Interviewer: The target is a DUF424 family protein from Thermoprotei: MADLYSLKIIKTESSKTVLVCDAELLGKKFTESKGVLDISEEYYGGEIVEEEAVMTELINADYISLVGERSVNLGVKSGMIHPEAVTRISGIPYAIFVNTLF

The starting nanobody, numbered sequentially along its chain, is: QVQLVESGGGSVQPGGSLRLSCVVSGYTFSIDAMGWFRQVPGKGLEWVSGIWIDFGEAYYADSVKGRFTISQDNAKNTVYLQMNSLKPEDTAMYYCAAISHGVGFYENRRYWGKGTQVTVSS

Folding the sequences together gives this model.
Amino acid sequence: MADLYSLKIIKTESSKTVLVCDAELLGKKFTESKGVLDISEEYYGGEIVEEEAVMTELINADYISLVGERSVNLGVKSGMIHPEAVTRISGIPYAIFVNTLF
Amino acid sequence: QVQLVESGGGSVQPGGSLRLSCVVSGYTFSIDAMGWFRQVPGKGLEWVSGIWIDFGEAYYADSVKGRFTISQDNAKNTVYLQMNSLKPEDTAMYYCAAISHGVGFYENRRYWGKGTQVTVSS
Repeated sequence: MADLYSLKIIKTESSKTVLVCDAELLGKKFTESKGVLDISEEYYGGEIVEEEAVMTELINADYISLVGERSVNLGVKSGMIHPEAVTRISGIPYAIFVNTLF
Repeated sequence: QVQLVESGGGSVQPGGSLRLSCVVSGYTFSIDAMGWFRQVPGKGLEWVSGIWIDFGEAYYADSVKGRFTISQDNAKNTVYLQMNSLKPEDTAMYYCAAISHGVGFYENRRYWGKGTQVTVSS
């Protein structure tokens, strides 16, 4: 049985944003003393896809936001998310990447 | 200026093997991860394999798992892709990529090679 993700891509003339969460986390909210992780359908809701589609989109993104154990792992597998940059709220990992021009 | 140079491409029959190499030079930053992507003309880029240089962890797309092995030479900023049991569907231009993460690990720089052709046909 294939693992599923919600994949949302937002493109402008100058940037590409990729938002990914584990499909089963979509619409959920997690709260602990240090913060809130709100995985809203408005923000993260996109096409439900398998791993290959996500991996294709990550490498050329300018902003990446990943939520969930499987989604964050794809960021690490791609080399786009360093393992030390992963944060957790209520045991749920998330990570971001922001492209800077050099 | 950072440069990536791929080598080792060529033509083989189905079931054959090839070993690709990717050498990174011209550096002022450490390279944290390297990987291979491939592209068939008229189709999108496909991630094939990646490796974290300092950790040594390697990852593979399902389509190549068990057949391809990525490895590194720690002394040379070089990554290899050993491709065994090659199939016609592995025919593609293979690109090496290198990623260097900045301070704090929220940023990266991405570098690409020019590619090396792999053709699998009888």

Designer: All structures and outcomes here are computed predictions, not measurements.

Interviewer: Step one is R109Y with R110H, in CDR3. Binder R109 touches target F102, while R110 contacts target M80 and hydrogen-bonds to the backbone of I59 and A61. What happens?

Designer: Predicted binding is sharply reduced, and the variant finds no reliable placement. Histidine may be too short to replace arginine's bonds, though either replacement could be responsible.

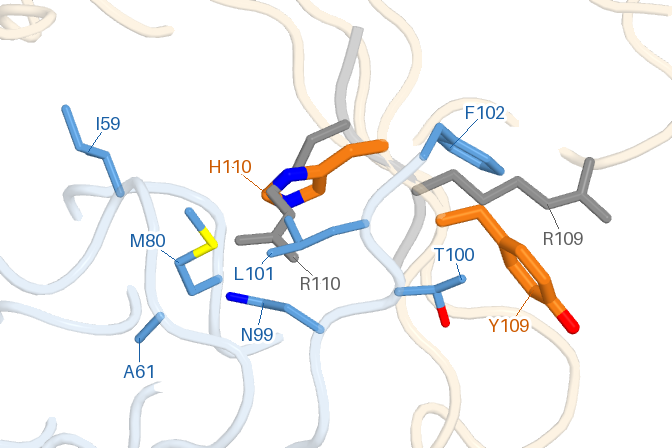
R109Y and R110H near target I59, A61, M80 and F102, with old side chains gray, new ones orange and target residues blue. Dashes in these pictures mark polar contacts in a single prediction; the description keeps to bonds found in a majority of the models.

Interviewer: What about W52M with F105P? In CDR2, W52 bonds to the backbone of target V76 and lies against G79 and I81 through P83. In CDR3, F105 touches target H82, E84 and A85.

Designer: Again predicted binding is greatly reduced, with no dependable complex. Methionine lacks tryptophan's broad ring and hydrogen-bond donor, and proline may distort the loop.

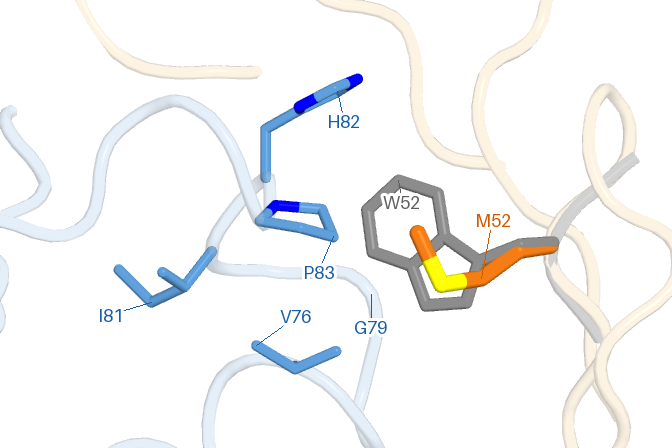
W52M, laid onto the earlier pose, beside target V76, G79 and I81 through P83.

Interviewer: Take H101F and N108G, in CDR3. H101 bonds to the backbone of target G79 and touches M80 through H82. N108 bonds to the M80 backbone and touches F97.

Designer: Predicted binding is improved, and this becomes the template. F101 meets target M80, H82 and F97, while G108 forms backbone-to-backbone hydrogen bonds with V98 and T100. Phenylalanine probably suits that hydrophobic patch, and glycine may let the loop approach the target's strand, but their contributions can't be separated.

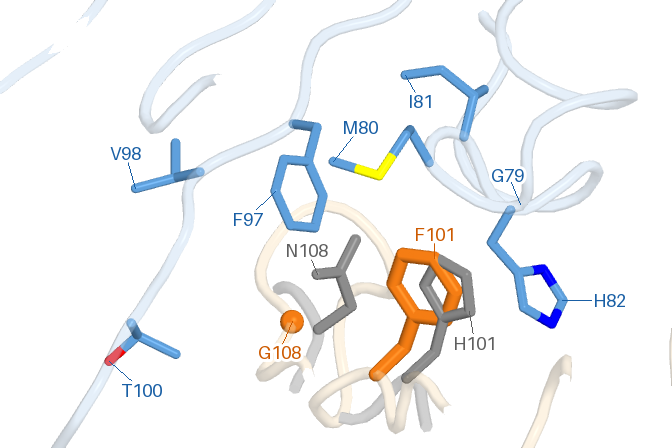
H101F and N108G with target M80, H82, F97, V98 and T100.

Interviewer: And Y106F? This CDR3 tyrosine rests on target I96 and pairs its backbone with V98.

Designer: Predicted binding is essentially unchanged, so the template stays. Both interactions survive, suggesting the hydroxyl adds little.

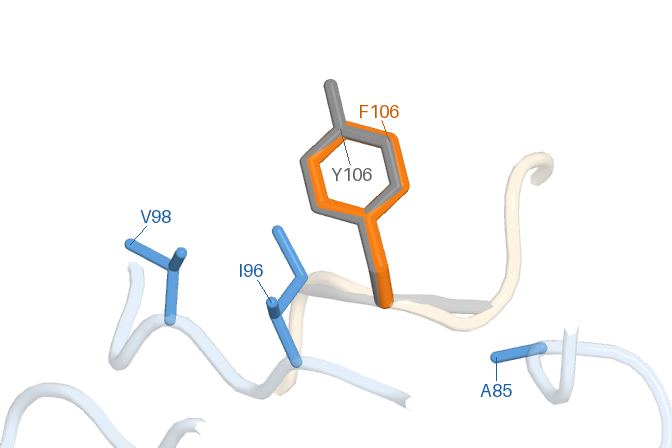
Y106F beside target I96 and V98.

Interviewer: How do Y59M and G104R fare? Y59 in CDR2 lies against target K77, and G104 in CDR3 grazes A85.

Designer: They bring a large reduction in predicted binding. M59 still touches K77, R104 finds no lasting partner, and binder E107 gains contact with target T100. A flat ring may cover lysine better, or arginine may disturb the loop; the contacts don't settle it.

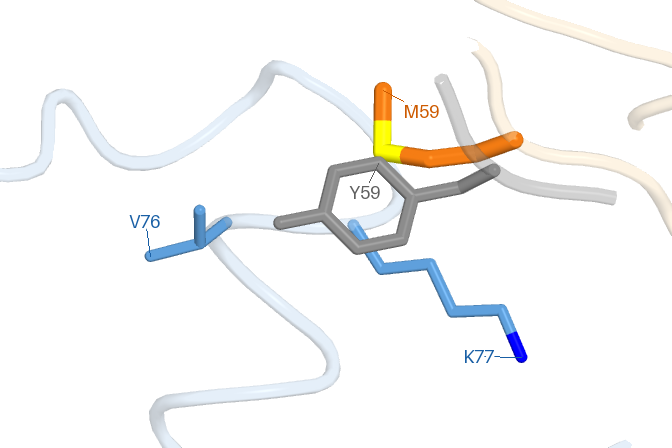
Y59M near target V76 and K77.

Interviewer: Next come F101S and G108H. F101 touches target M80, H82 and F97, and G108 bonds to V98 and T100.

Designer: Predicted binding is much reduced, and the docking becomes uncertain. Serine gives up hydrophobic bulk, and histidine may crowd the backbone pairing.

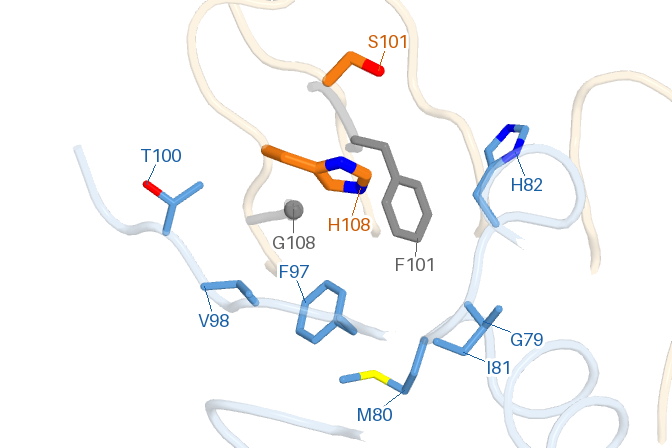
F101S and G108H, laid onto the earlier pose, near target M80, H82, F97, V98 and T100.

Interviewer: Consider D32T, W52V and R110W. D32 in CDR1 touches target H82, W52 spans V76 and the G79 to P83 loop, and R110 reaches I59 and M80.

Designer: No trustworthy arrangement emerges, and predicted binding is heavily reduced. Valine cannot cover tryptophan's footprint, a plausible cause among three simultaneous changes.

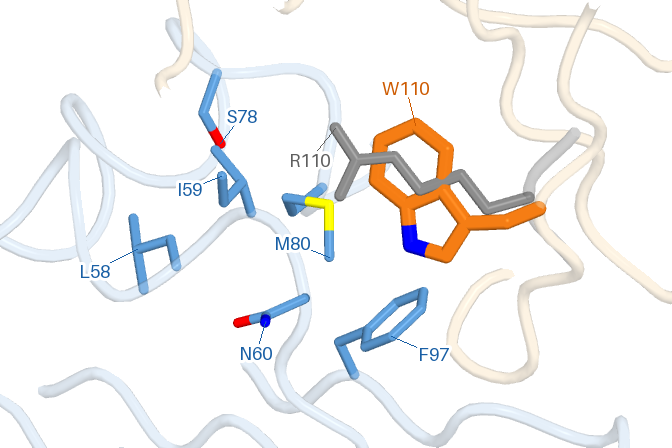
R110W near target I59, N60, S78 and M80.

Interviewer: What of F105W with R110M? F105 contacts target H82, E84 and A85, while R110 touches M80 and bonds to the I59 backbone.

Designer: Predicted binding is reduced. W105 keeps the same neighbours and binder E107 gains target T100, but M110 retains only M80. The lost hydrogen bond may matter, as may the larger ring.

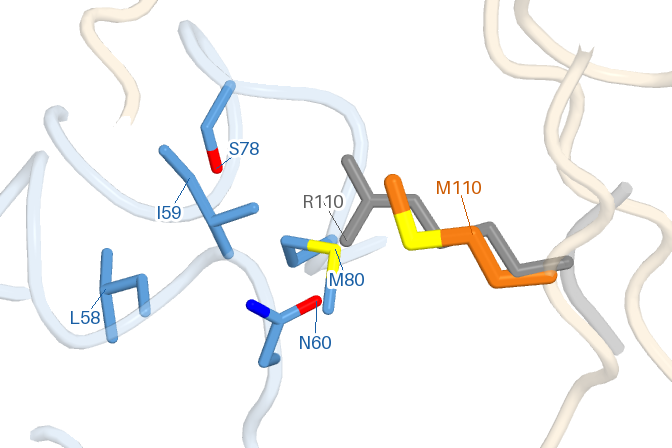
R110M near target I59 and M80.

Interviewer: Then A58T, at a CDR2 position with no stable target contact?

Designer: It improves predicted binding and joins the template. T58 makes no stable contact either, although binder W112 now touches target I59. The effect is presumably indirect, and the contacts don't show how it arises.

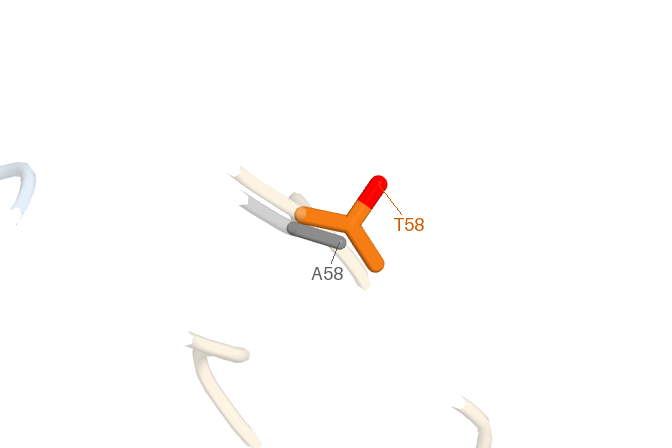
A58T, with no target residue close enough to draw.

Interviewer: How about F105S and R109I? F105 now touches target H82 and E84, and R109 only skims N99 through F102.

Designer: The pair reduces predicted binding. S105 keeps only H82, I109 meets T100, and binder I99 shifts from target F97 to G79. Serine may be too small here, though it isn't tested alone.

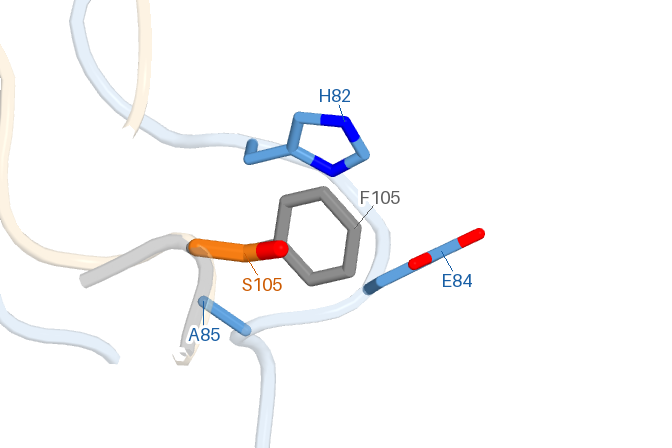
F105S beside target H82, E84 and A85.

Interviewer: Suppose we combine G50F, F55Y and F101H. In CDR2, G50 brushes target K77 and F55 rests on H82 and P83. F101 contacts M80, H82 and F97.

Designer: Predicted binding is about unchanged, so none is kept. F50 reaches target S78 and G79, and H101 bonds to the G79 and M80 backbones, but Y55 only grazes H82 and E84, and binder I99 trades F97 for G79. Gains and losses may cancel.

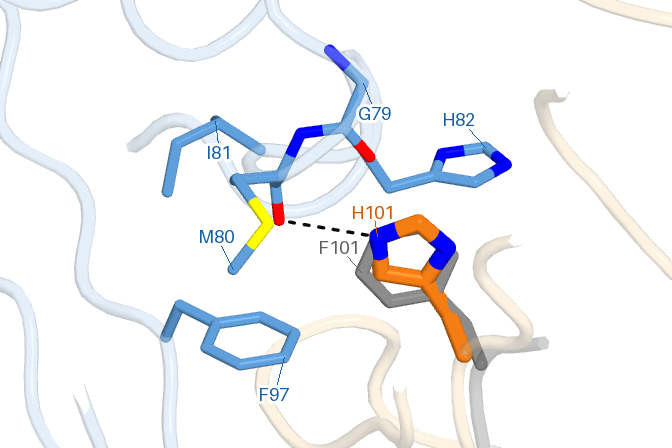
F101H with target G79, M80, H82 and F97.

Interviewer: And I99M alone? This CDR3 isoleucine sits against target M80 and F97.

Designer: Predicted binding holds level, and the template stands. Methionine keeps both contacts, while binder W112 loses target I59. Either hydrophobic side chain seems to fit.

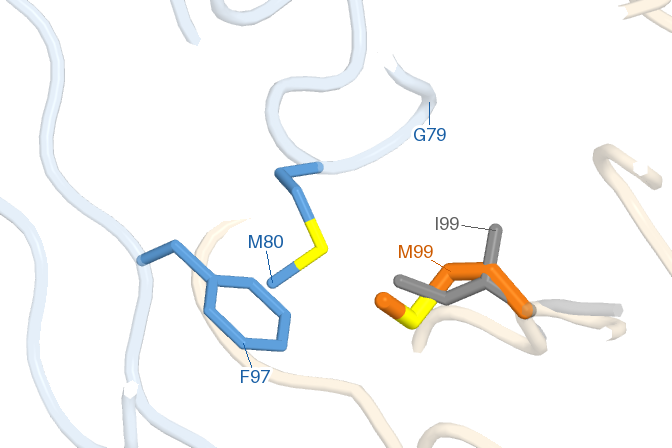
I99M beside target M80 and F97.

Interviewer: What does G104E do, where glycine has no persistent target contact?

Designer: It leaves predicted binding much the same and isn't adopted. Glutamate finds no partner either, so glycine is apparently not essential there.

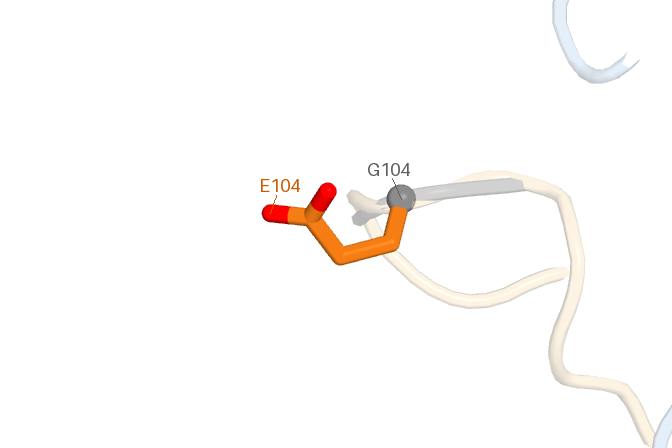
G104E, with no target residue near enough to show.

Interviewer: D54R reverses a charge in CDR2, where aspartate has no regular target partner. The result?

Designer: Predicted binding is effectively unchanged, so we keep aspartate. Arginine also stays clear of the target, probably why the charge matters little, though binder I99 loses target F97.

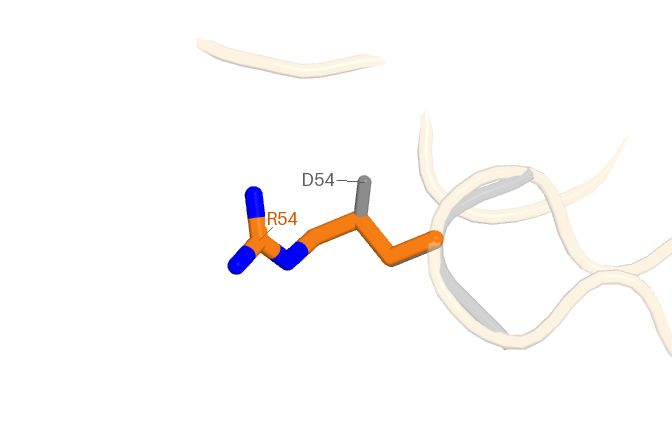
D54R, with no target residue within drawing range.

Interviewer: Now F55T, G108V and R110Y. F55 touches target H82 and P83, and G108 pairs with V98 and T100. R110 contacts I59, N60 and M80, bonding to the I59 and A61 backbones.

Designer: Predicted binding is steeply reduced, without a credible binding position. Branched valine may obstruct the strand pairing, and tyrosine may miss arginine's bonds, but no single cause is isolated.

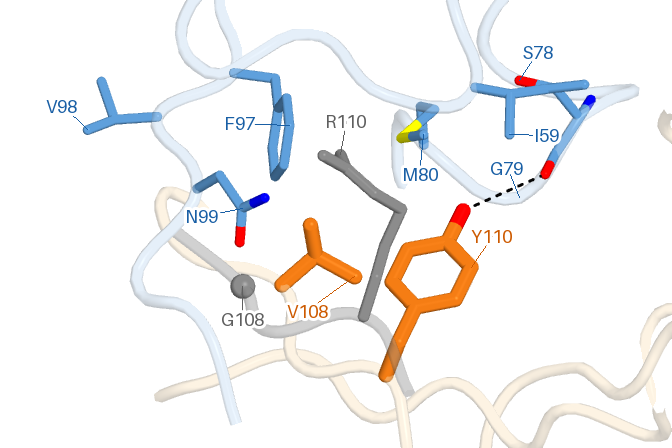
G108V and R110Y near target I59, M80, F97 and V98.

Interviewer: What about I99M, F105L and E107V, all in CDR3? I99 touches target M80 and F97, F105 touches H82 and E84, and E107 lightly brushes F97, V98 and T100.

Designer: Together they improve predicted binding, giving a new template. M99 and L105 keep those partners and V107 settles against T100, although binder R110 loses its contacts with target I59 through A61. Since I99M alone is neutral, the gain probably involves the other replacements. Valine's strand-forming tendency may help beside the backbone pairing.

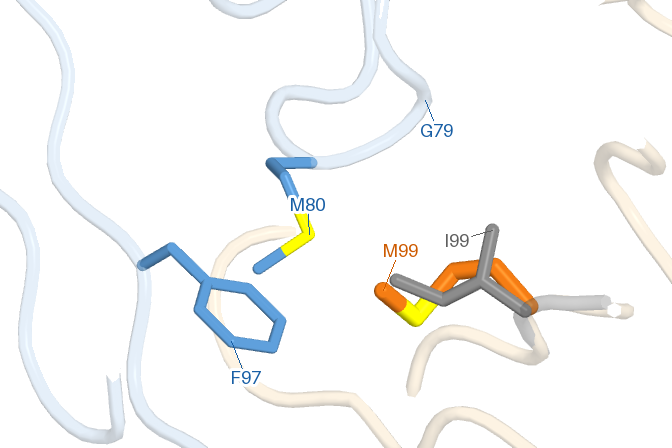
I99M with target G79, M80 and F97.

Interviewer: And W52N by itself? The tryptophan still bonds to target V76 and covers G79 and I81 through P83.

Designer: Predicted binding is drastically reduced, and no convincing complex forms. Asparagine can donate a hydrogen bond but lacks the reach and surface, so the large ring appears important.

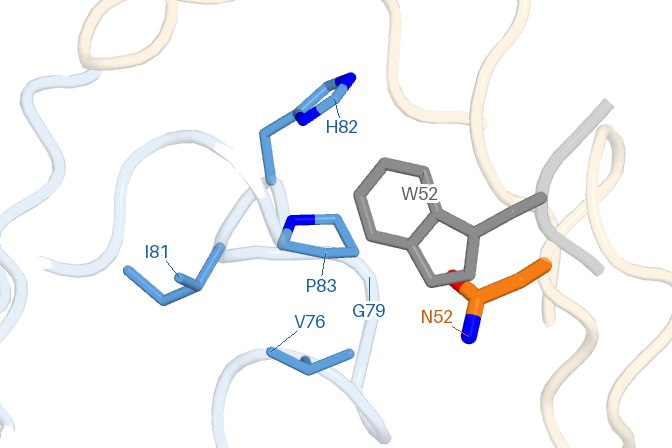
W52N beside target V76, G79 and I81 through P83.

Interviewer: How do D54R, F55L and S100R compare? Binder D54 and S100, the latter in CDR3, lack steady contacts, while F55 rests on target H82 and P83.

Designer: Predicted binding is roughly unchanged, and the template remains. Neither arginine engages the target, and L55 merely skims P83, suggesting some tolerance at 55.

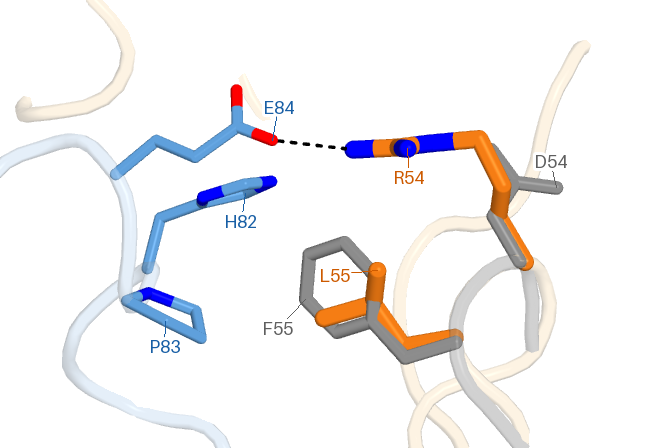
D54R and F55L near target H82, P83 and E84.

Interviewer: Which design comes out best?

Designer: The one carrying A58T, I99M, H101F, F105L, E107V and N108G, with predicted binding greatly improved over the start and a confidently modelled interface: QVQLVESGGGSVQPGGSLRLSCVVSGYTFSIDAMGWFRQVPGKGLEWVSGIWIDFGETYYADSVKGRFTISQDNAKNTVYLQMNSLKPEDTAMYYCAAMSFGVGLYVGRRYWGKGTQVTVSS

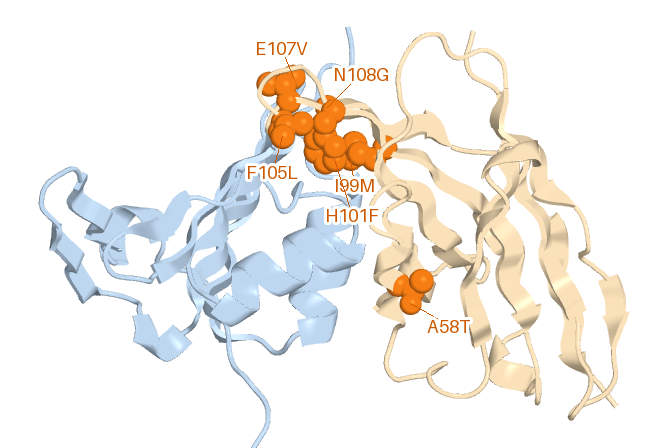
The final complex, target pale blue and binder pale orange, with side chains that differ from the start as orange spheres.

Interviewer: So what does this target want from a binder?

Designer: The predictions favor tryptophan at binder 52, covering the target's G79 to P83 loop and bonding to V76. They favor hydrophobic residues at 99 and 101 against target M80 and F97, though histidine at 101 is tolerated in one combination. They also favor backbone pairing with target V98 and T100, through an aromatic residue at 106 and glycine at 108, with valine between them and leucine at 105.

Around that core, binder framework residues F37 and L45 meet target I59, W47 meets M55 and K77, and CDR2's Y59 also lies against K77. Threonine at binder 58 seems to help indirectly, while 54 and 104 can accept some charge changes.

Avoid shrinking W52. Be wary of serine at 101 or 105, bulk at 108, and replacing Y59 or R110, which ends up bonded to the target's S78 backbone. Those changes all accompany reduced predicted binding, but only in combinations, so the evidence against each is less direct.